The target was a ribosomal protein L7/L12 C-terminal domain-containing protein from Sphingobacteriaceae.

Target sequence: MKKIRFTGWKKGVNKIEFIQLLHHNAGISLKEAKQIKDRIVDGEIVEINAKKEAAEYIINQSSNCGFQGEMIEE

Starting nanobody, numbered sequentially along the chain: EVQLVESGGGLVQAGGSLRLSCAASGSIDEFGGERWYRQAPGKQRELVASINKKGRKWYVDSVKGRFTISRDNAENTLYLQMNSLKPEDTAVYYCWDQPDPESDEDYWGQGTQVTVSS

This is the structural model for those sequences.
Amino acid sequence: MKKIRFTGWKKGVNKIEFIQLLHHNAGISLKEAKQIKDRIVDGEIVEINAKKEAAEYIINQSSNCGFQGEMIEE
Amino acid sequence: EVQLVESGGGLVQAGGSLRLSCAASGSIDEFGGERWYRQAPGKQRELVASINKKGRKWYVDSVKGRFTISRDNAENTLYLQMNSLKPEDTAVYYCWDQPDPESDEDYWGQGTQVTVSS
């Protein structure tokens, strides 16, 4: 399991695509994914866990959605 | 425009405490929130603590329980209370603010040196 830290977002992001990305690749409900998106938009630092391969994909695709994330070494 | 000036750094023995201040001109309570970063010699700058507009706080694991971020909107000042300091906390500490999250403009202070001796 790897930790992903989301530190920001840009105007014009695709919020729905980001919610779907988390749901399909981090194994979390749509409701939880929406709550995570809302917290990030409110300027909160949010961390989630995912398997290594999923975490790499999530970070890459979250950048395309306009969400800033980084993989954290434990 | 926002200008940020840090103060409160210095030399302290391990186990000691310091309180960092960051004085800001303009509103520090706009979108984006406020953060403290630090950079140790030869290392990349790392996020230490943040506080968002609603007052939600976040800390990197290495400082949880020892550091407290706070904000005084009446004085336009951001604080970092650092307790139980360790030699690994030695770094230049920077405050950061992004008043308008819809712009790419962010503001950095000049930094204040914190040195923790064993």

All structures and binding changes reflect a model's prediction of each variant's interface, and none was measured.

The first mutant combined Gly32Leu in CDR1, Lys53Arg in CDR2 and Ser103Gln in CDR3, and was more likely to bind than the starting design, by the model. None of these positions made steady contact with the target before or after. Elsewhere, the binder's Arg56 no longer lay near the target's Arg39, which may have eased repulsion between positive charges. No single edit could be credited, and all three were carried forward in the incumbent, the best design so far.

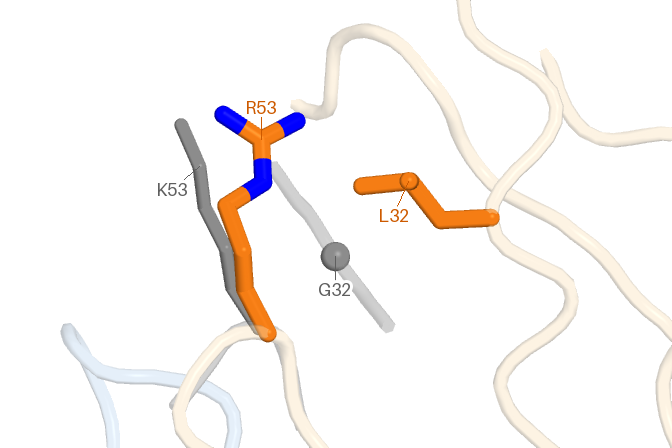
Gly32Leu and Lys53Arg, with the old binder laid onto the new pose, old side chains in gray and new in orange; target residues, blue in close-ups, are too distant to be drawn here. Each close-up shows one of several predicted models, with close polar atoms joined by dashes; the text counts only contacts that most of the models share.

Asp104Leu, in CDR3, gave a predicted loss against the incumbent. The aspartate had no steady target contact, yet with leucine the model could not place the binder reliably. Trading a charged side chain for a hydrophobic one may have disturbed the loop, but the contacts offered no explanation.

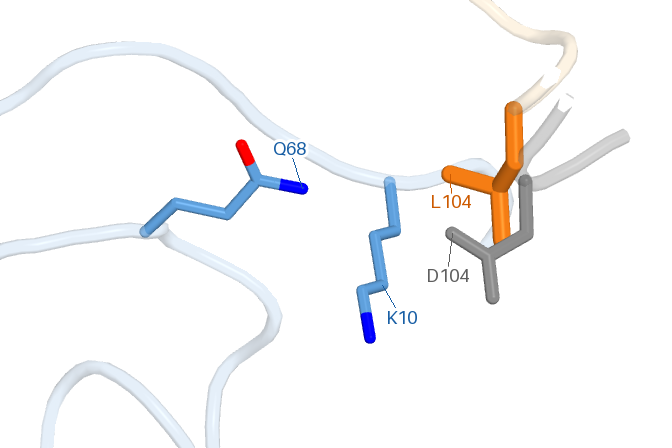
Asp104Leu, with the target's Lys10 and Gln68.

The CDR1 edit Arg35Lys was expected to make a weaker binder. Arginine had hydrogen-bonded to the backbone of the target's Thr7 and packed against that strand residue. Lysine kept the bond but not the packing, and the salt bridge from the binder's framework Asp61 to the target's Lys3 also disappeared. Arginine's broad, flat guanidinium group probably suited this spot better than lysine's compact amine.

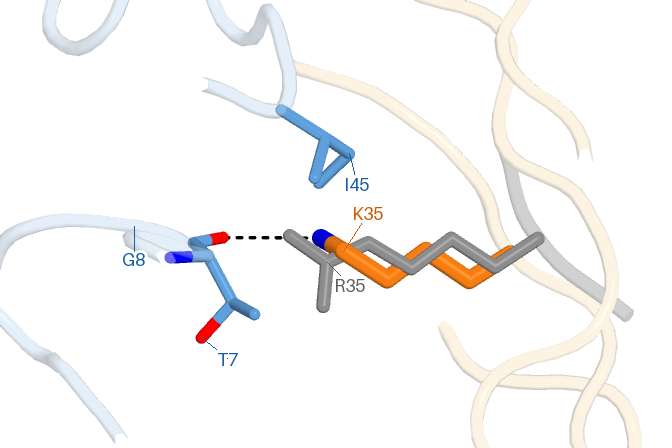
Arg35Lys, with the target's Thr7, Gly8 and Ile45.

Gly33Ala, also in CDR1, produced a predicted gain. Glycine had made no steady contact, whereas the new methyl group grazed the target's Gly43, and the binder's neighboring Leu32 now packed against the target's Asp42 and Gly43. Alanine allows fewer backbone conformations than glycine, so it may have held the loop where the leucine could reach the target. This mutant became the incumbent.

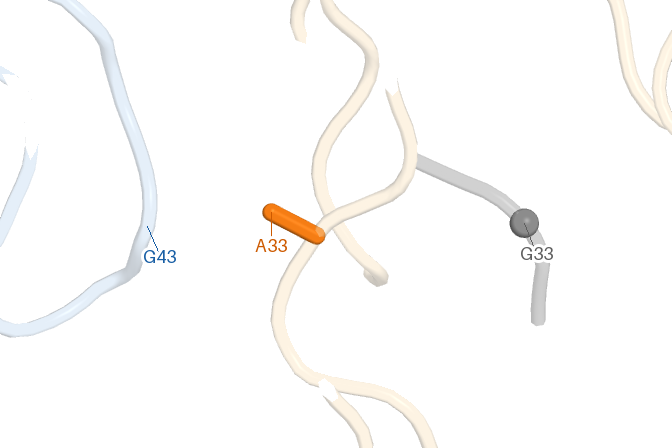
Gly33Ala beside the target's Gly43, with the old binder laid onto the new pose.

Arg35Lys was tried on this new background and was less likely to bind, by the model. Lysine again preserved the hydrogen bond to the target's Thr7 backbone, and the binder's Pro101 even gained a backbone-to-backbone hydrogen bond with the target's Lys11. These contacts did not explain the loss, but its recurrence suggested that a positive charge and a hydrogen bond were not all that arginine supplied.

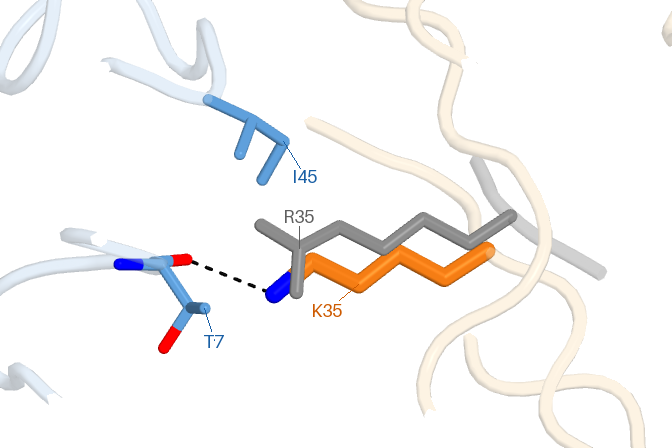
Arg35Lys, with the target's Thr7 and Ile45.

With Glu102Gln in CDR3, predicted binding was essentially unchanged. Glutamate had packed against the target's Trp9, while glutamine only brushed Trp9 and Lys11, and the binder's Lys54 stopped packing against the target's Asp42. Since the two side chains are similar in size and differ in charge, the negative charge seemed dispensable here. The incumbent stayed.

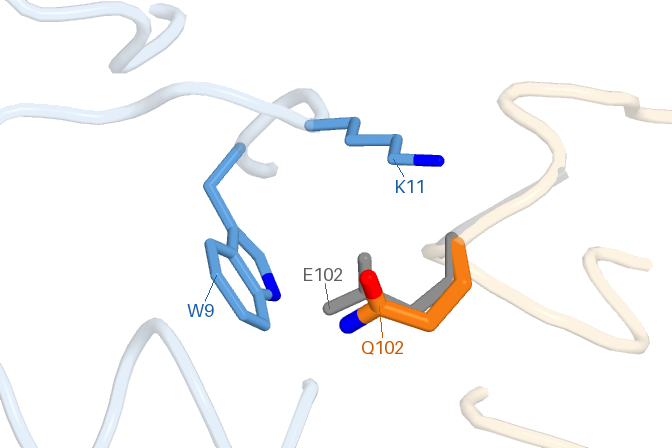
Glu102Gln, with the target's Trp9 and Lys11.

Asn52Lys, in CDR2, caused a large predicted loss. Asparagine had hydrogen-bonded to the backbone of the target's Asp42 and packed against Gly43, and with lysine no reliable binding arrangement emerged. A positive charge might look attractive near the target's Asp42 and Glu44, but a long, flexible side chain probably could not reproduce the close fit of a short amide against the backbone.

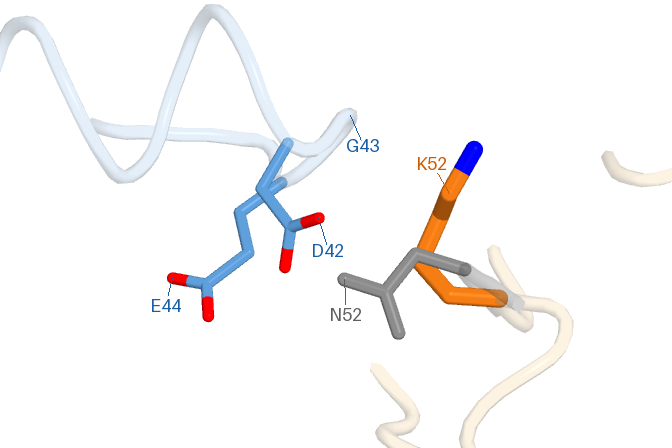
Asn52Lys, with the target's Asp42, Gly43 and Glu44.

The next mutant joined Asn52Tyr with the CDR3 edits Pro101Met and Glu102Trp, and was expected to be a far weaker binder. The model found no dependable pose. The edits had replaced the asparagine that bonded to the target's Asp42 backbone and both CDR3 residues that packed against its Trp9. Larger side chains may have crowded either patch, but their effects could not be separated.

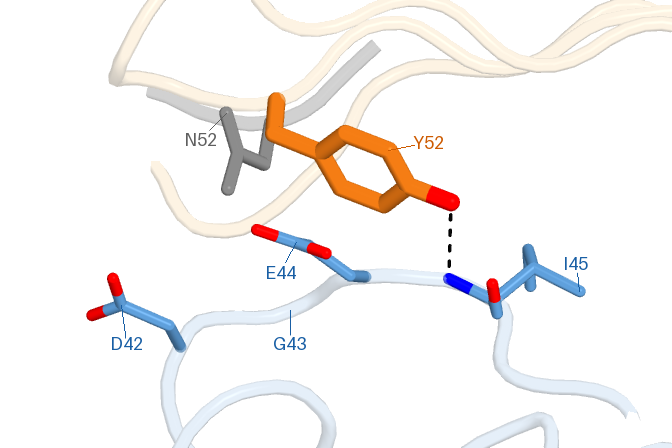
Asn52Tyr, one of this mutant's edits, with the target's Asp42, Gly43, Glu44 and Ile45.

Arg35Gly left the nanobody much less likely to bind, by the model. Glycine had no side chain to offer the target's Thr7 backbone, and the binder's placement became uncertain. The loss was larger than with lysine, which had retained the hydrogen bond. This suggested that reaching the target's strand mattered greatly, although added backbone flexibility could also have contributed.

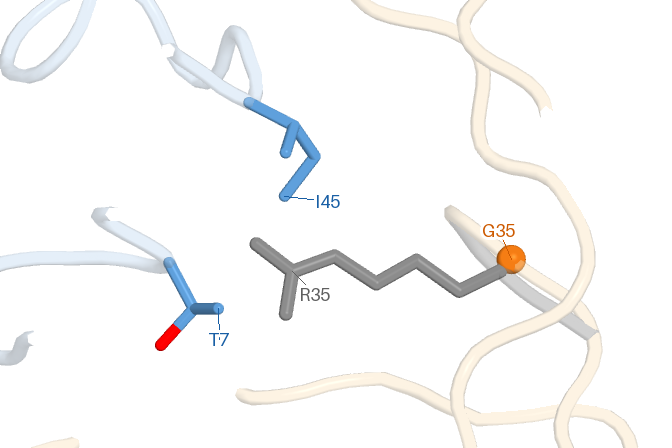
Arg35Gly near the target's Thr7 and Ile45, with the mutant laid onto the earlier design's pose.

Arg56Glu reversed a charge in CDR2 and brought a predicted loss. In the incumbent, arginine packed against the target's Glu44 and formed a salt bridge with it, despite again lying near the target's Arg39. Glutamate kept the packing but set one negative charge beside another, and the binder's Lys54 lost its packing against the target's Asp42. Attraction to Glu44 apparently outweighed any repulsion from Arg39.

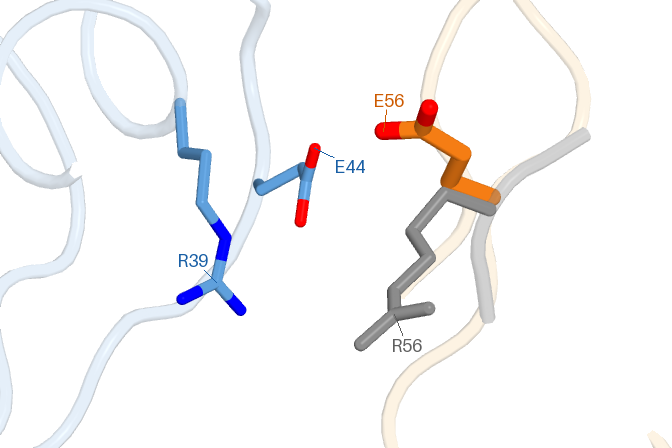
Arg56Glu, with the target's Arg39 and Glu44.

Ser50Thr added just a methyl group in CDR2, and the mutant was expected to be a much weaker binder. Both serine and threonine packed against the target's Ile45, so the contacts did not account for the difference. Threonine branches close to the backbone, and one possibility was that this position had no room for the branch.

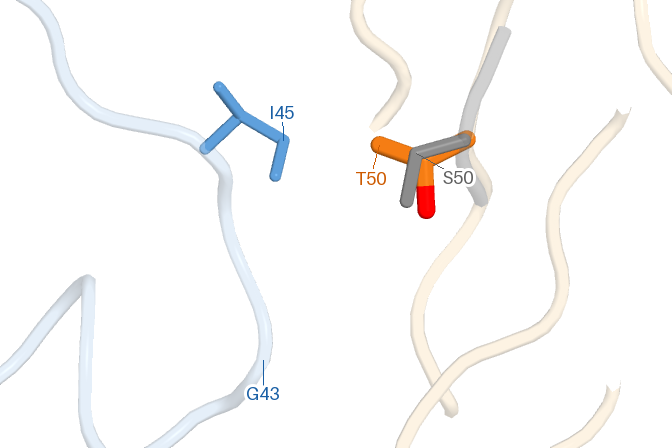
Ser50Thr, with the target's Gly43 and Ile45.

For Asn52Phe, the predicted loss was large. Phenylalanine could not supply asparagine's side-chain hydrogen bond to the target's Asp42 backbone, and the model did not settle on a pose. Lysine and phenylalanine differ greatly in chemistry but are both larger than asparagine, so together they pointed to a need for a short polar residue against the target's Asp42 and Gly43.

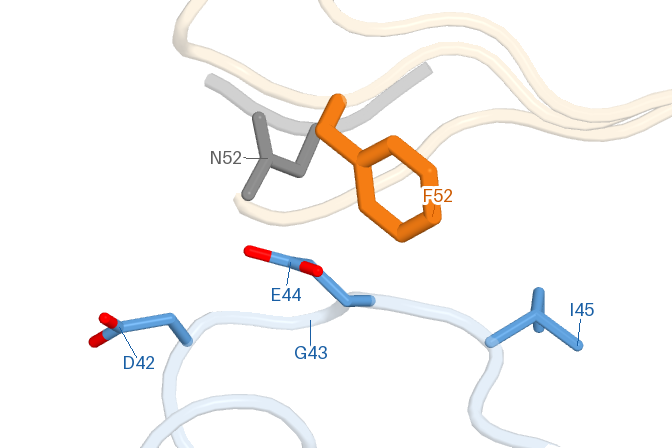
Asn52Phe, with the target's Asp42, Gly43, Glu44 and Ile45.

Leu32Ser, Ser50Pro and Glu102Gly together made binding far less likely, by the model. The original residues had packed against three parts of the target: Leu32 against Asp42 and Gly43, Ser50 against Ile45, and Glu102 against Trp9. The mutant had no trustworthy pose. Serine and glycine offered less packing surface, and proline may have distorted the backbone, but no one edit could be blamed.

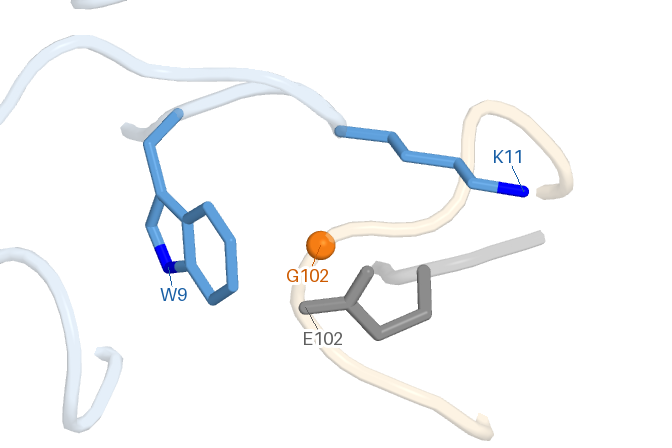
Glu102Gly near the target's Trp9 and Lys11, with the mutant laid onto the earlier design's pose.

A mutant carrying Leu32Tyr, Arg35Tyr and Asp104Asn showed a large predicted loss. In the incumbent, Leu32 lay against the target's Asp42 and Gly43, Arg35 bonded to the Thr7 backbone, and Asp104 lightly touched Lys10 and Lys11. After the edits, the binder could not be positioned with confidence. Given the single edits at position 35, losing arginine was a plausible cause, though the other changes may have shared in it.

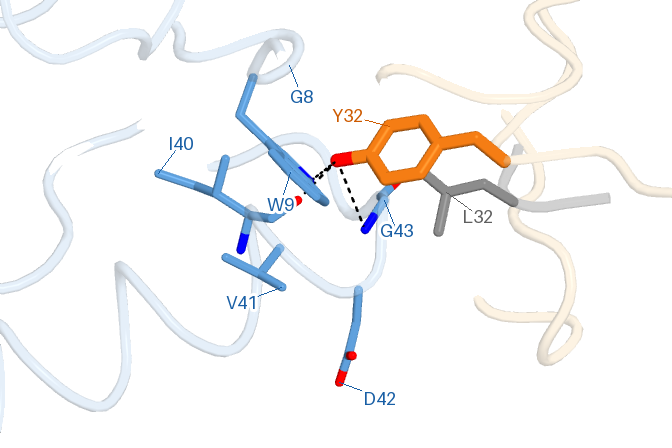
Leu32Tyr, with the target's Gly8, Trp9, Ile40, Val41, Asp42 and Gly43.

Pro99Glu, in CDR3, was expected to yield a stronger binder. Neither proline nor glutamate made steady contact with the target, so the contacts left the gain unexplained. Removing proline's ring may have let the loop adopt a more suitable shape, or the added negative charge may have complemented the target's Lys10 and Lys11 from a distance. This mutant replaced the incumbent.

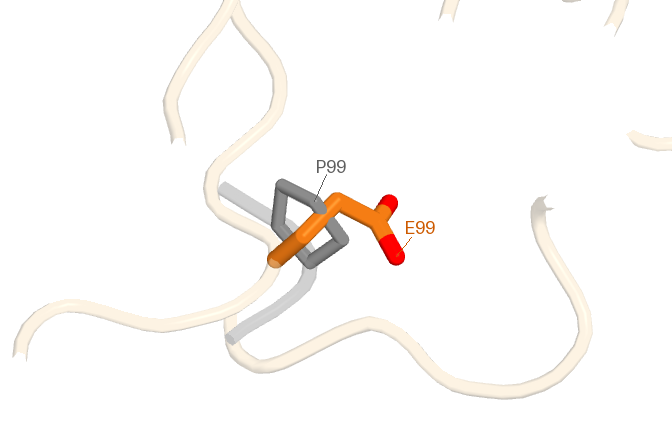
Pro99Glu, with no target residue close enough to be drawn.

Asp104Leu, now made alongside Glu99, was less likely to bind than the incumbent, by the model. Aspartate had no steady contact, and leucine packed against the target's Lys10, but the binder's Glu102 lost its packing against the target's Trp9. Leucine had thus been unfavorable on both backgrounds, perhaps because aspartate supported the loop's shape or suited the lysine-bearing surface nearby. A new contact did not guarantee a predicted gain.

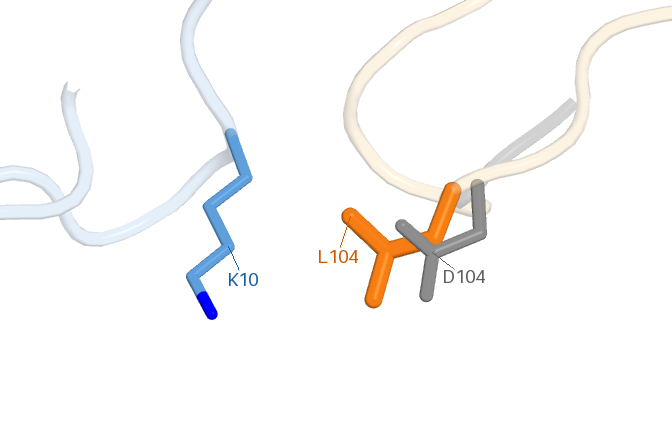
Asp104Leu, with the target's Lys10.

The best design overall was therefore the Pro99Glu mutant, which also carried Gly32Leu, Gly33Ala, Lys53Arg and Ser103Gln. It had a confidently modelled interface and was expected to be a far stronger binder than the starting nanobody.

Final sequence: EVQLVESGGGLVQAGGSLRLSCAASGSIDEFLAERWYRQAPGKQRELVASINRKGRKWYVDSVKGRFTISRDNAENTLYLQMNSLKPEDTAVYYCWDQEDPEQDEDYWGQGTQVTVSS

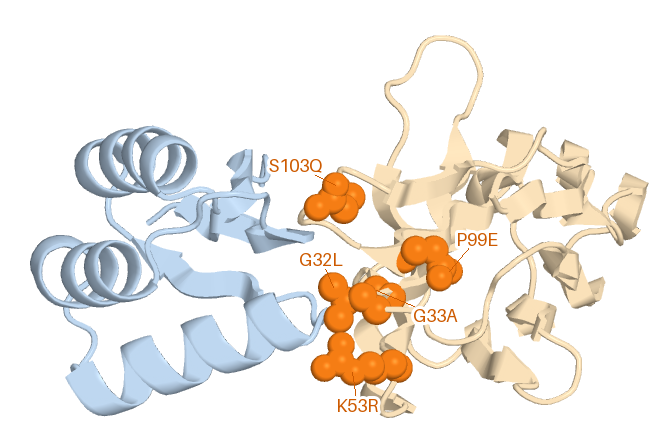
The whole final complex, with the target in pale blue, the binder in pale orange and the side chains that differ from the start as orange spheres.

The predictions favored a binder that hydrogen-bonded to the target's backbone at two places: arginine at position 35 for Thr7, and a short amide, Asn52, for Asp42. Around the target's Asp42 and Gly43, the best design packed the binder's Leu32, with the small Ala33 against Gly43. Positive CDR2 side chains suited this acidic patch, where Arg53 and Lys54 formed salt bridges with Asp42 and Arg56 lay against Glu44.

The target's Ile45 was covered by the binder's Leu47, the small Ser50 and the aromatic Trp58, which also reached the target's Arg5 and Glu47. The binder's Asp61 paired with the target's Lys3. Leu47, Trp58, Lys54 and Asp61 were never edited, so their importance rested on modelled contacts alone. The target's Trp9 received packing from the binder's Leu32, Pro101 and Glu102, with glutamine about as acceptable at 102. Glutamate was preferred to proline at 99, despite making no steady contact.

The predictions weighed against replacing the binder's Arg35, even with lysine, and against long or aromatic side chains at 52, a branched threonine at 50, a negative charge at 56 and a hydrophobic leucine in place of Asp104.